# Editing a nanobody against a DtxR-family regulator

A protein surface that mixes nonpolar and acidic side chains poses two problems for a binder: covering the hydrocarbon closely, and leaving no carboxylate buried without a partner. One such surface, mostly helical, lies on a manganese-dependent transcriptional regulator of the DtxR family from Halopenitus malekzadehii. All structures and effects on binding here are computed by a predictive model, not measured.

Target, possibly a single domain: MSTLPEMERRGVHYLLAVAVLSDADDEERVPTGEIRSVLDVAPATVTEMVSKLDDRGLVDHEKYHGVTLTRHGDAIASDLAARVCVVSTYFESEFAAELDHRAAIDIAFTLPADGISTIREVTDSPCLDLCPEADGTAENRADR

Starting nanobody: EVQLVESGGGLVQAGGSLRLSCVASGIRTRLYMVAWYRQPPGNERDWVATISRSITKFADSVKGRFTVSRDNAKNTLYLQMNSLEPEDTATYYCWDWFLGIWGQGTLVTVSS

The predicted pose of the binder on its target:
């Protein structure tokens, strides 16, 4: 299992929340209130975590105006989203189980890339391959 | 409480068309990573289509006949099903990968 700091693992959940609430065709910033609602966490926690993602160049946080993904953040979020889909569909396929979404994110984050690739192959996964190496968008997803 | 609700199912003749809807309620979400599945009577659930942001993927059995569209203002995802065949008869479900939830399903019956 992953030995990463809990702070980094929690950051993944926030990054994915921003991605889920974002629209590729809409440049509107995601209000921190929406992030809080999706994750069901305290307001101060959202501000702290979004600030950390901003410091790492994954989001662009404008105080009082909300959050957008950076190009780097979007690439990471897209890769993570594909991994979560692979994990979730694997559990449905092999165990007829609806995996808790927080657990699916944690598993997807923890597994090495070759673990995800193996699951994708053995399950003939229906998931979109958002990773540049697999879906013909070999460049980063900044130009989407 | 967060729910996905499918609608638009019904009885249709072979060659006909139907448009299914998937609406998220109880929370504002933009339905960015949603899949359509279908379960034929007495069989297991089969994947039909996935939509992620602006990218879509379809199962070979429906490719060219089904399309997906989205209305962000209504928080609704649509599955347009054309040239329906009796083999398309199933209960259709939407599934959101982030919320980890399934809708209750809407029945589509295609008569020969």
């Amino acid at each position: 299992m992953s030995t990463l700091p809990e702070m980094e693992r929690r950051g993944v959940h926030y990054l994915l929340a921003v991605a889920v609430l974002s629209d590729a065709d809409d440049e509107e910033r995601v209000p921190t209130g929406e992030i809080r609602s999706v994750l069901d966490v305290a307001p101060a926690t959202v501000t702290e975590m979004v600030s950390k993602l901003d410091d790492r160049g994954l989001v662009d946080h404008e105080k009082y105006h909300g959050v957008t993904l950076t190009r780097h953040g979007d690439a990471i979020a897209s890769d993570l989203a594909a991994r979560v889909c692979v994990v979730s569909t694997y559990f449905e396929s092999e165990f007829a189980a609806e995996l808790d979404h927080r657990a699916a994110i944690d598993i997807a984050f923890t597994l090495p890339a070759d673990g995800i690739s193996t699951i994708r192959e053995v399950t003939d996964s229906p998931c979109l391959d958002l990773c540049p190496e697999a879906d013909g968008t070999a460049e980063n997803r900044a130009d989407r | 409480e967060v729910q996905l609700v499918e609608s638009g199912g019904g009885l249709v003749q072979a060659g006909g068309s139907l448009r299914l809807s998937c609406v998220a309620s109880g929370i504002r979400t933009r339905l960015y990573m949603v899949a359509w599945y279908r379960q034929p009577p007495g069989n297991e659930r089969d994947w039909v289509a996935t939509i992620s942001r602006s990218i879509t993927k379809f199962a070979d059995s429906v490719k060219g006949r089904f399309t997906v569209s989205r209305d962000n203002a209504k928080n609704t995802l649509y599955l347009q099903m054309n040239s329906l065949e009796p083999e398309d008869t199933a209960t259709y479900y939407c599934w959101d990968w982030f919320l980890g939830i399934w809708g209750q399903g809407t029945l589509v019956t295609v008569s020969s």

Numbering is sequential along each chain, rather than by an antibody scheme. Edits are always in the nanobody, whose three binding loops are CDR1, CDR2 and CDR3. Each variant is compared with the best design so far, the parent sequence.

## Methionine in place of Tyr32, leucine in place of Ser52

Predicted binding is stronger, and this variant becomes the parent sequence. In CDR1, Met32 keeps tyrosine's contact with target Val20 and trades Ser22 for Asp23. In CDR2, Ser52 lay against target Leu128, whereas Leu52 reaches Ala81, Ala82 and Leu130. Leucine plausibly suits this nonpolar patch, but binder Arg30 also gains salt bridges to target Asp26 and Glu28, so no single change can take the credit.

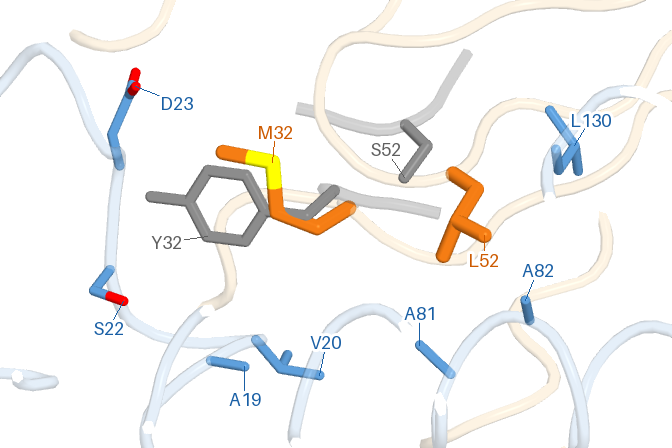
Met32 and Leu52 near target Val20, Asp23 and Ala81, with old side chains gray, new ones orange and target residues blue. In every panel, a dashed line is a polar contact in that particular model; the text counts only contacts that most of the models share.

## Glycine in place of Ile55, lysine in place of Trp97, serine in place of Leu99

This variant is predicted to bind far worse, with no reliable pose. Ile55 in CDR2 and Leu99 in CDR3 only grazed the target, but Trp97 in CDR3 rested on target Val84 and Cys85. Bringing a charge to that nonpolar surface is a likely cost.

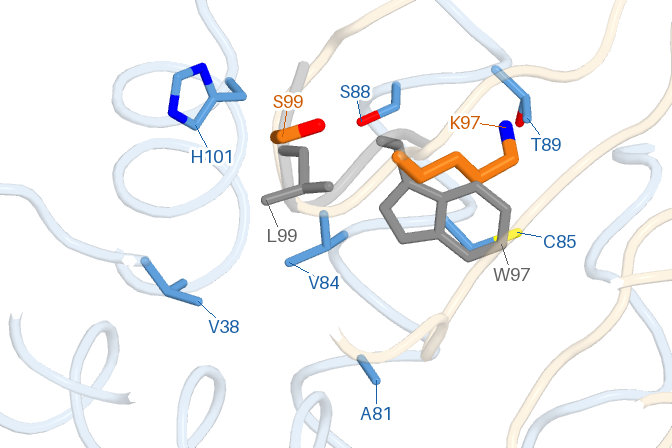
Lys97 and Ser99, overlaid on the parent's pose, near target Val38, Val84 and Cys85.

## Isoleucine in place of Arg30, tyrosine in place of Met33, tryptophan in place of Phe98

Predicted binding weakens. In CDR1, Ile30 gives up the salt bridges to target Asp26 and Glu28, while Tyr33 keeps methionine's partners, Val20 and Ala81. In CDR3, Trp98 extends beyond target Leu16, Val20 and Ile105 to neighbors including Val38 and His101. Broader contact does not guarantee a better fit.

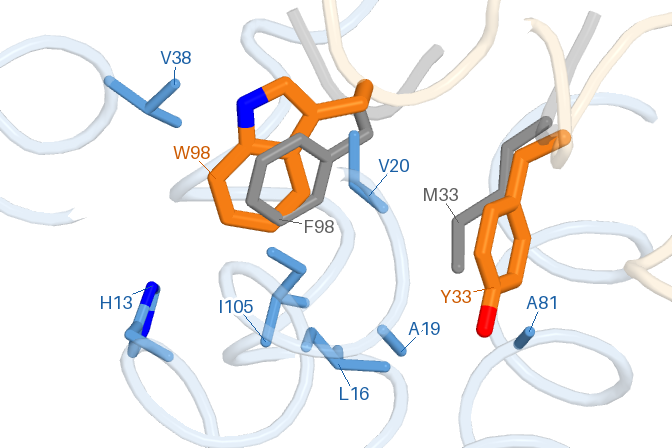
Trp98 and Tyr33 near target Leu16, Val20, Ala81 and Ile105.

## Phenylalanine in place of Arg53, valine in place of Ile55, isoleucine in place of Gly100

The variant is predicted to bind worse. In CDR2, Phe53 exchanges a salt bridge with target Asp74 for packing on Ala19 and Ala81, and Val55 makes no lasting contact. Ile100 in CDR3 adds packing around target His101, which apparently cannot offset the losses.

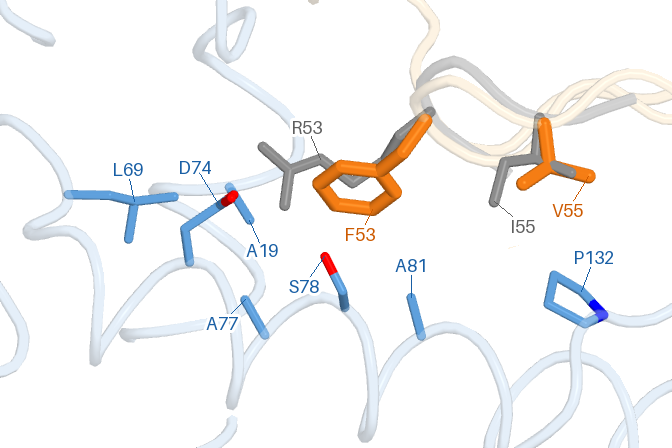
Phe53 and Val55 with target Ala19, Asp74 and Ala81.

## Histidine in place of Met32, methionine in place of Leu52, lysine in place of Arg53

Predicted binding is weaker. His32 leaves target Val20 and hydrogen-bonds to the Ser22 backbone, while Met52 trades target Leu130 for Ser78. Lys53 preserves the salt bridge to target Asp74, so lost nonpolar packing may matter, though lysine could also be an imperfect substitute.

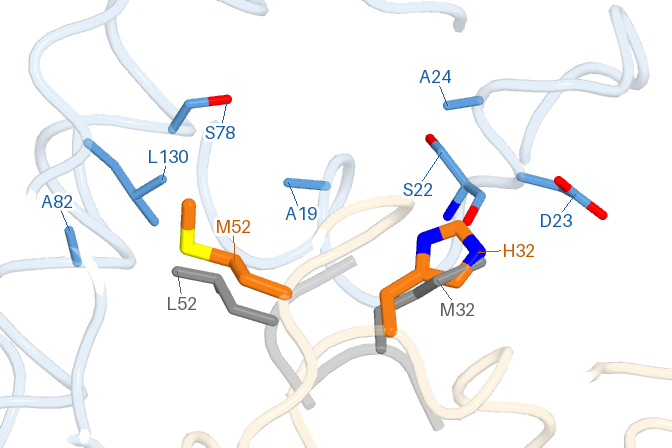
Met52 and His32 near target Ser22, Ser78 and Ala82.

## Leucine in place of Arg53, valine in place of Phe98

Predicted binding is far weaker, and the complex cannot be modelled with confidence. Leucine cannot pair with target Asp74 as arginine did, and valine may be too short to fill phenylalanine's space among target Leu16, Val20 and Ile105.

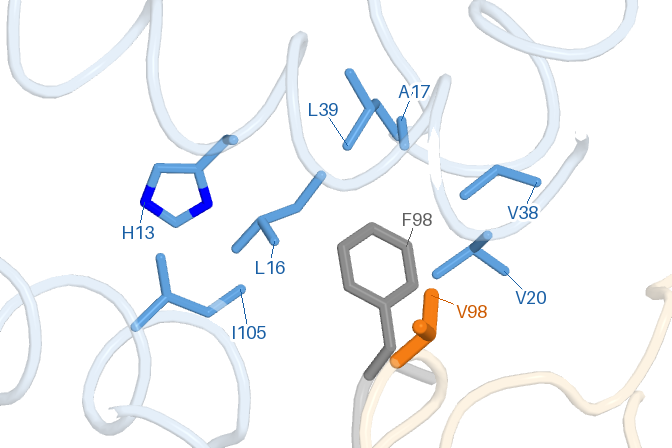
Val98, overlaid on the parent's pose, among target Leu16, Val20 and Ile105.

## Histidine in place of Arg30, phenylalanine in place of Met32 and of Lys57

This combination is predicted to bind far worse and has no dependable pose. In the parent sequence, Arg30 pairs with target Asp26 and Glu28, Met32 touches Val20, and Lys57 in CDR2 hydrogen-bonds to the Ser125 backbone. Rigid rings may fail to reproduce what these flexible chains do.

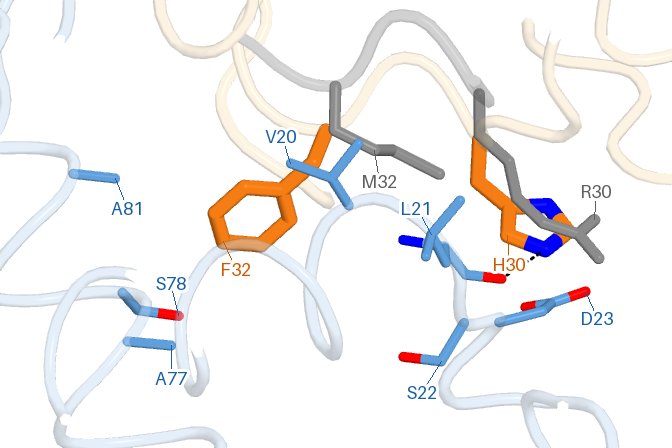
His30 and Phe32 near target Val20, Leu21 and Asp23.

## Lysine in place of Arg30, phenylalanine in place of Trp97, isoleucine in place of Phe98

Predicted binding is stronger, and all three edits are carried forward. Lys30 keeps the salt bridge to target Asp26, loses Glu28 and forms a backbone-to-backbone hydrogen bond with Val20. Phe97 retains target Cys85 but not Val84, while Ile98 trades Ile105 for Ala81 and Val84. Binder Thr29 also bonds to the target Val20 backbone, so closer seating of CDR1 may contribute.

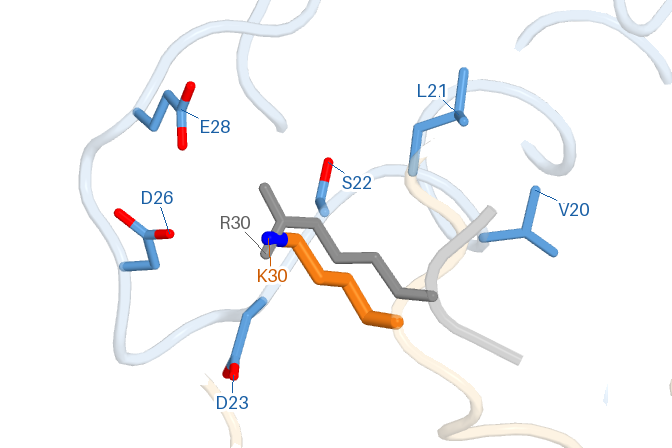
Lys30 beside target Val20, Asp26 and Glu28.

## Threonine in place of Ser54, serine in place of Lys57, phenylalanine in place of Ile98

This variant is predicted to bind better and becomes the parent sequence. In CDR2, Thr54 just brushes target Arg141, where serine had no steady partner, and Ser57 moves the hydrogen bond from the Ser125 backbone to that of Pro126. Phe98 leaves target Ala81 and Val84 for Ala17 and Ile105, keeping Leu16 and Val20. The previous gain may therefore have owed little to isoleucine.

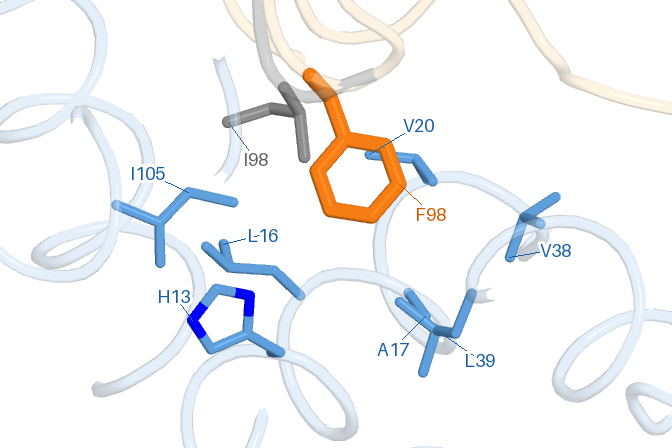
Phe98 among target Leu16, Ala17, Val20 and Ile105.

## Tyrosine in place of Met32, histidine in place of Phe97, leucine in place of Phe98

Predicted binding is far weaker. Tyr32 leaves target Val20 for Ala19 and hydrogen bonds with Ser78. Phe97 covered target Val84, Cys85 and Ser88, but the more polar His97 only skims Ser88 and His101. Leu98 loses target Ala17 and Ile105. The new hydrogen bonds seem a poor exchange for this packing.

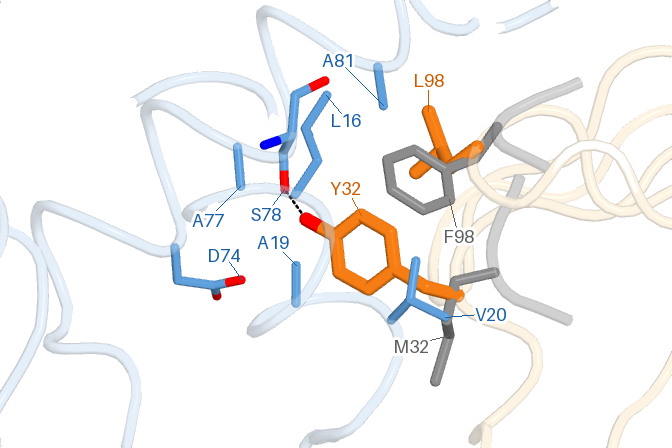
Leu98 and Tyr32 near target Leu16, Val20 and Ser78.

## Serine in place of Arg53, arginine in place of Phe97, leucine in place of Phe98

The variant is predicted to bind worse, and its pose shifts. Ser53 loses arginine's bonds to target Asp74 and Ser78. Arg97 gains a salt bridge to target Glu92 but abandons Val84 and Cys85. Leu98 keeps target Ile105 this time, so the first two edits are plausible causes.

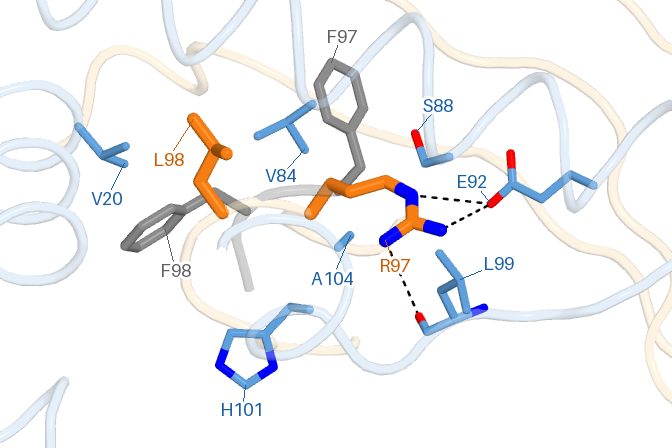
Leu98 and Arg97 near target Val20, Val84 and Glu92.

## Isoleucine in place of Lys30, leucine in place of Ile55, tyrosine in place of Phe98

Predicted binding is essentially unchanged, and the parent sequence stays. Ile30 loses the backbone bond to target Val20 but still packs on Ser22 and Asp23, and Leu55 settles on target Leu130. Tyr98 keeps target Leu16, Val20 and Ile105, suggesting that a similar ring is tolerated.

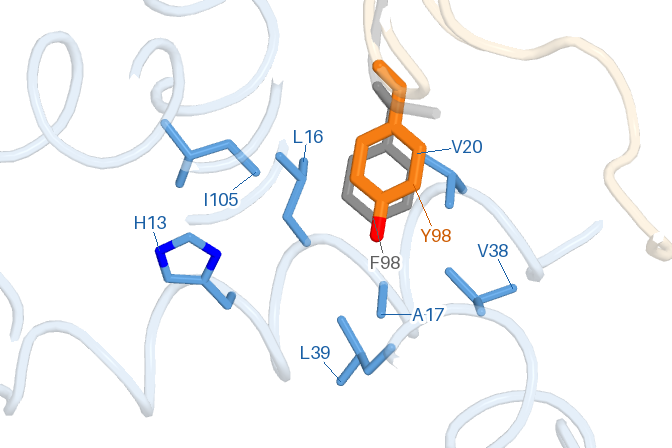
Tyr98 among target Leu16, Val20, Val38 and Ile105.

## Serine in place of Thr54, threonine in place of Ile55, arginine in place of Ser57

This variant is predicted to bind about as well, and is not adopted. Ser54 loses a marginal contact, Thr55 rests on target Leu128, and Arg57 replaces a hydrogen bond with packing along target Pro126 to Leu128. This stretch of CDR2 appears permissive.

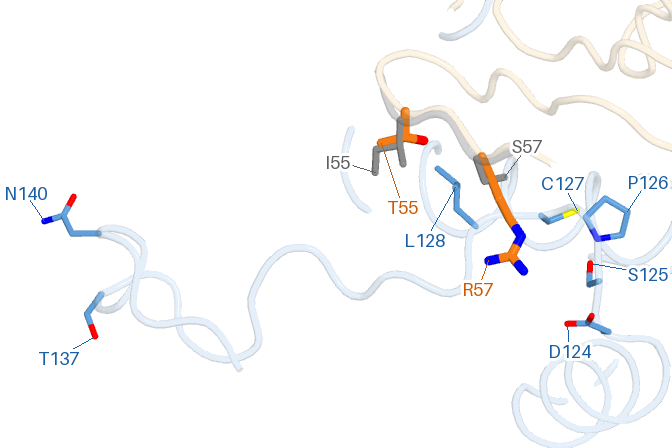
Arg57 and Thr55 along target Pro126, Cys127 and Leu128.

## Arginine in place of Lys30, alanine in place of Leu52

Predicted binding is weaker. Arg30 keeps the backbone bond to target Val20 and adds a salt bridge to Glu28. Ala52 reaches only target Ala81, where leucine also covered Ala82 and Cys85, and binder Arg53 loses its hydrogen bond to target Ser78. The shortened side chain is the likelier cause.

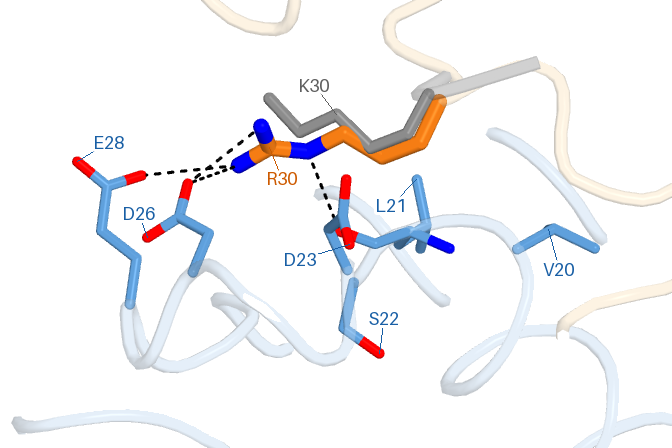
Arg30 beside target Val20, Leu21 and Glu28.

## Tryptophan in place of Met33, threonine in place of Arg53, glutamate in place of Thr54

These edits make predicted binding far weaker. Trp33 adds target Leu16 to methionine's partners, Val20, Ala81 and Val84, but neither Thr53 nor Glu54 holds a contact. Losing the bonds to target Asp74 and Ser78 probably hurts, as may adding negative charge against an acidic protein.

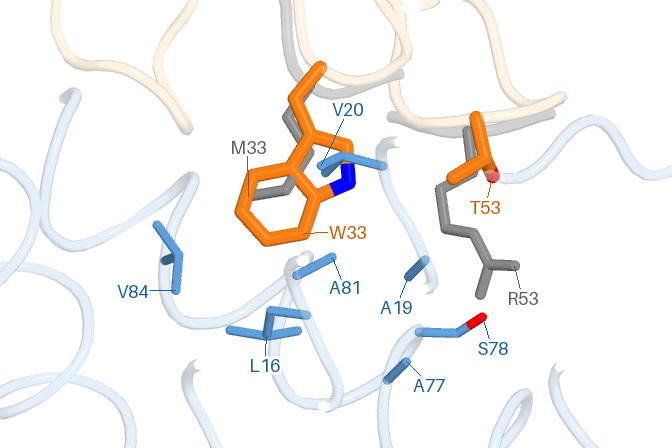
Trp33 and Thr53 near target Val20, Ser78, Ala81 and Val84.

## Tyrosine in place of Met32 and of Met33, aspartate in place of Thr54

The variant is predicted to bind far worse, in an altered pose. Tyr32 exchanges target Val20 for a hydrogen bond to Asp23, Tyr33 loses target Val84, and Asp54 finds no steady partner. The rings may be too bulky and rigid for the space the methionines occupy.

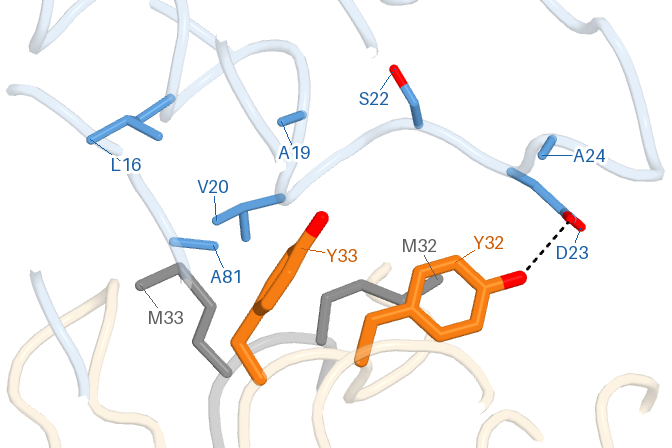
Tyr32 and Tyr33 near target Val20, Asp23 and Ala81.

## Isoleucine in place of Thr29, lysine in place of Thr50 and of Arg53

Predicted binding is far weaker, with no trustworthy pose. Thr29 in CDR1 had little contact, Thr50 in CDR2 hydrogen-bonded to the target Pro126 backbone, and Arg53 linked target Asp74 and Ser78. The lysines may disrupt these bonds, but without a pose the cause remains open.

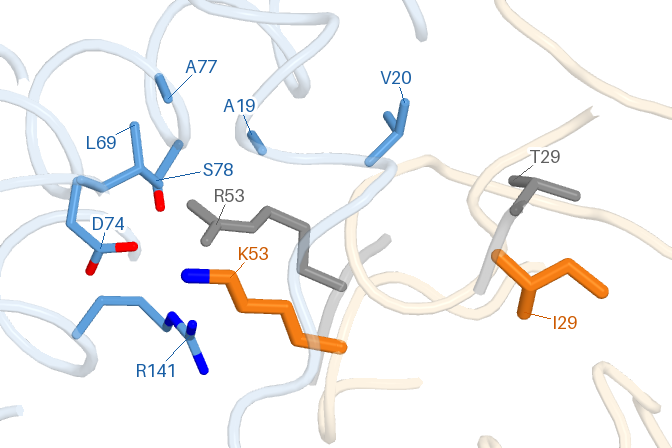
Lys53 and Ile29, overlaid on the parent's pose, near target Val20, Asp74 and Ser78.

## What the target asks of a binder

The best design carries Lys30, Met32, Leu52, Thr54, Ser57 and Phe97. It is predicted to bind far better than the starting nanobody, with a confidently modelled interface.

Final sequence: EVQLVESGGGLVQAGGSLRLSCVASGIRTKLMMVAWYRQPPGNERDWVATILRTITSFADSVKGRFTVSRDNAKNTLYLQMNSLEPEDTATYYCWDFFLGIWGQGTLVTVSS

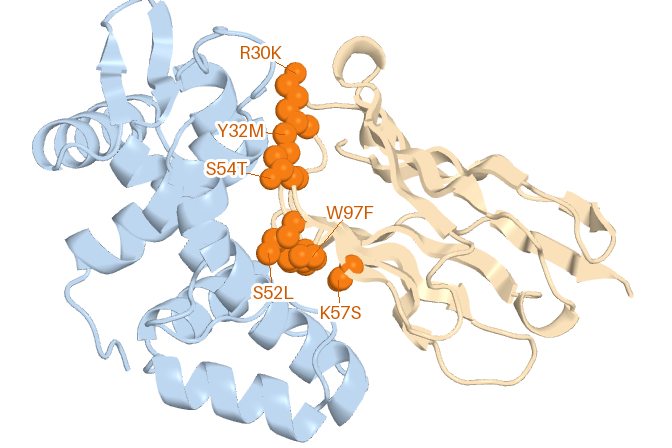
The final complex, with the target pale blue, the binder pale orange and side chains that differ from the start as orange spheres.

Because edits always come in groups, preferences at single positions are inferences. The predictions favor a nonpolar core: phenylalanine at 97 against target Val84 and Cys85, phenylalanine or perhaps tyrosine at 98 against Leu16, Val20 and Ile105, flexible methionines at 32 and 33 over Val20, and leucine at 52 over Ala81 and Ala82.

Around this core they favor arginine at 53, bonded to target Asp74 and Ser78; every variant replacing it is predicted to bind worse, even with lysine. Binder Arg45 and Trp95, never edited, hold target Glu92 and the Ser88–Thr89 patch. Positions 30, 55 and 57 allow more variety.

The predictions argue against rings at 32 and 33, polar or charged side chains at 97, very short ones at 52 and 98, and possibly acids at 54. Extra contacts or salt bridges seem to offer little when they come at the expense of the core.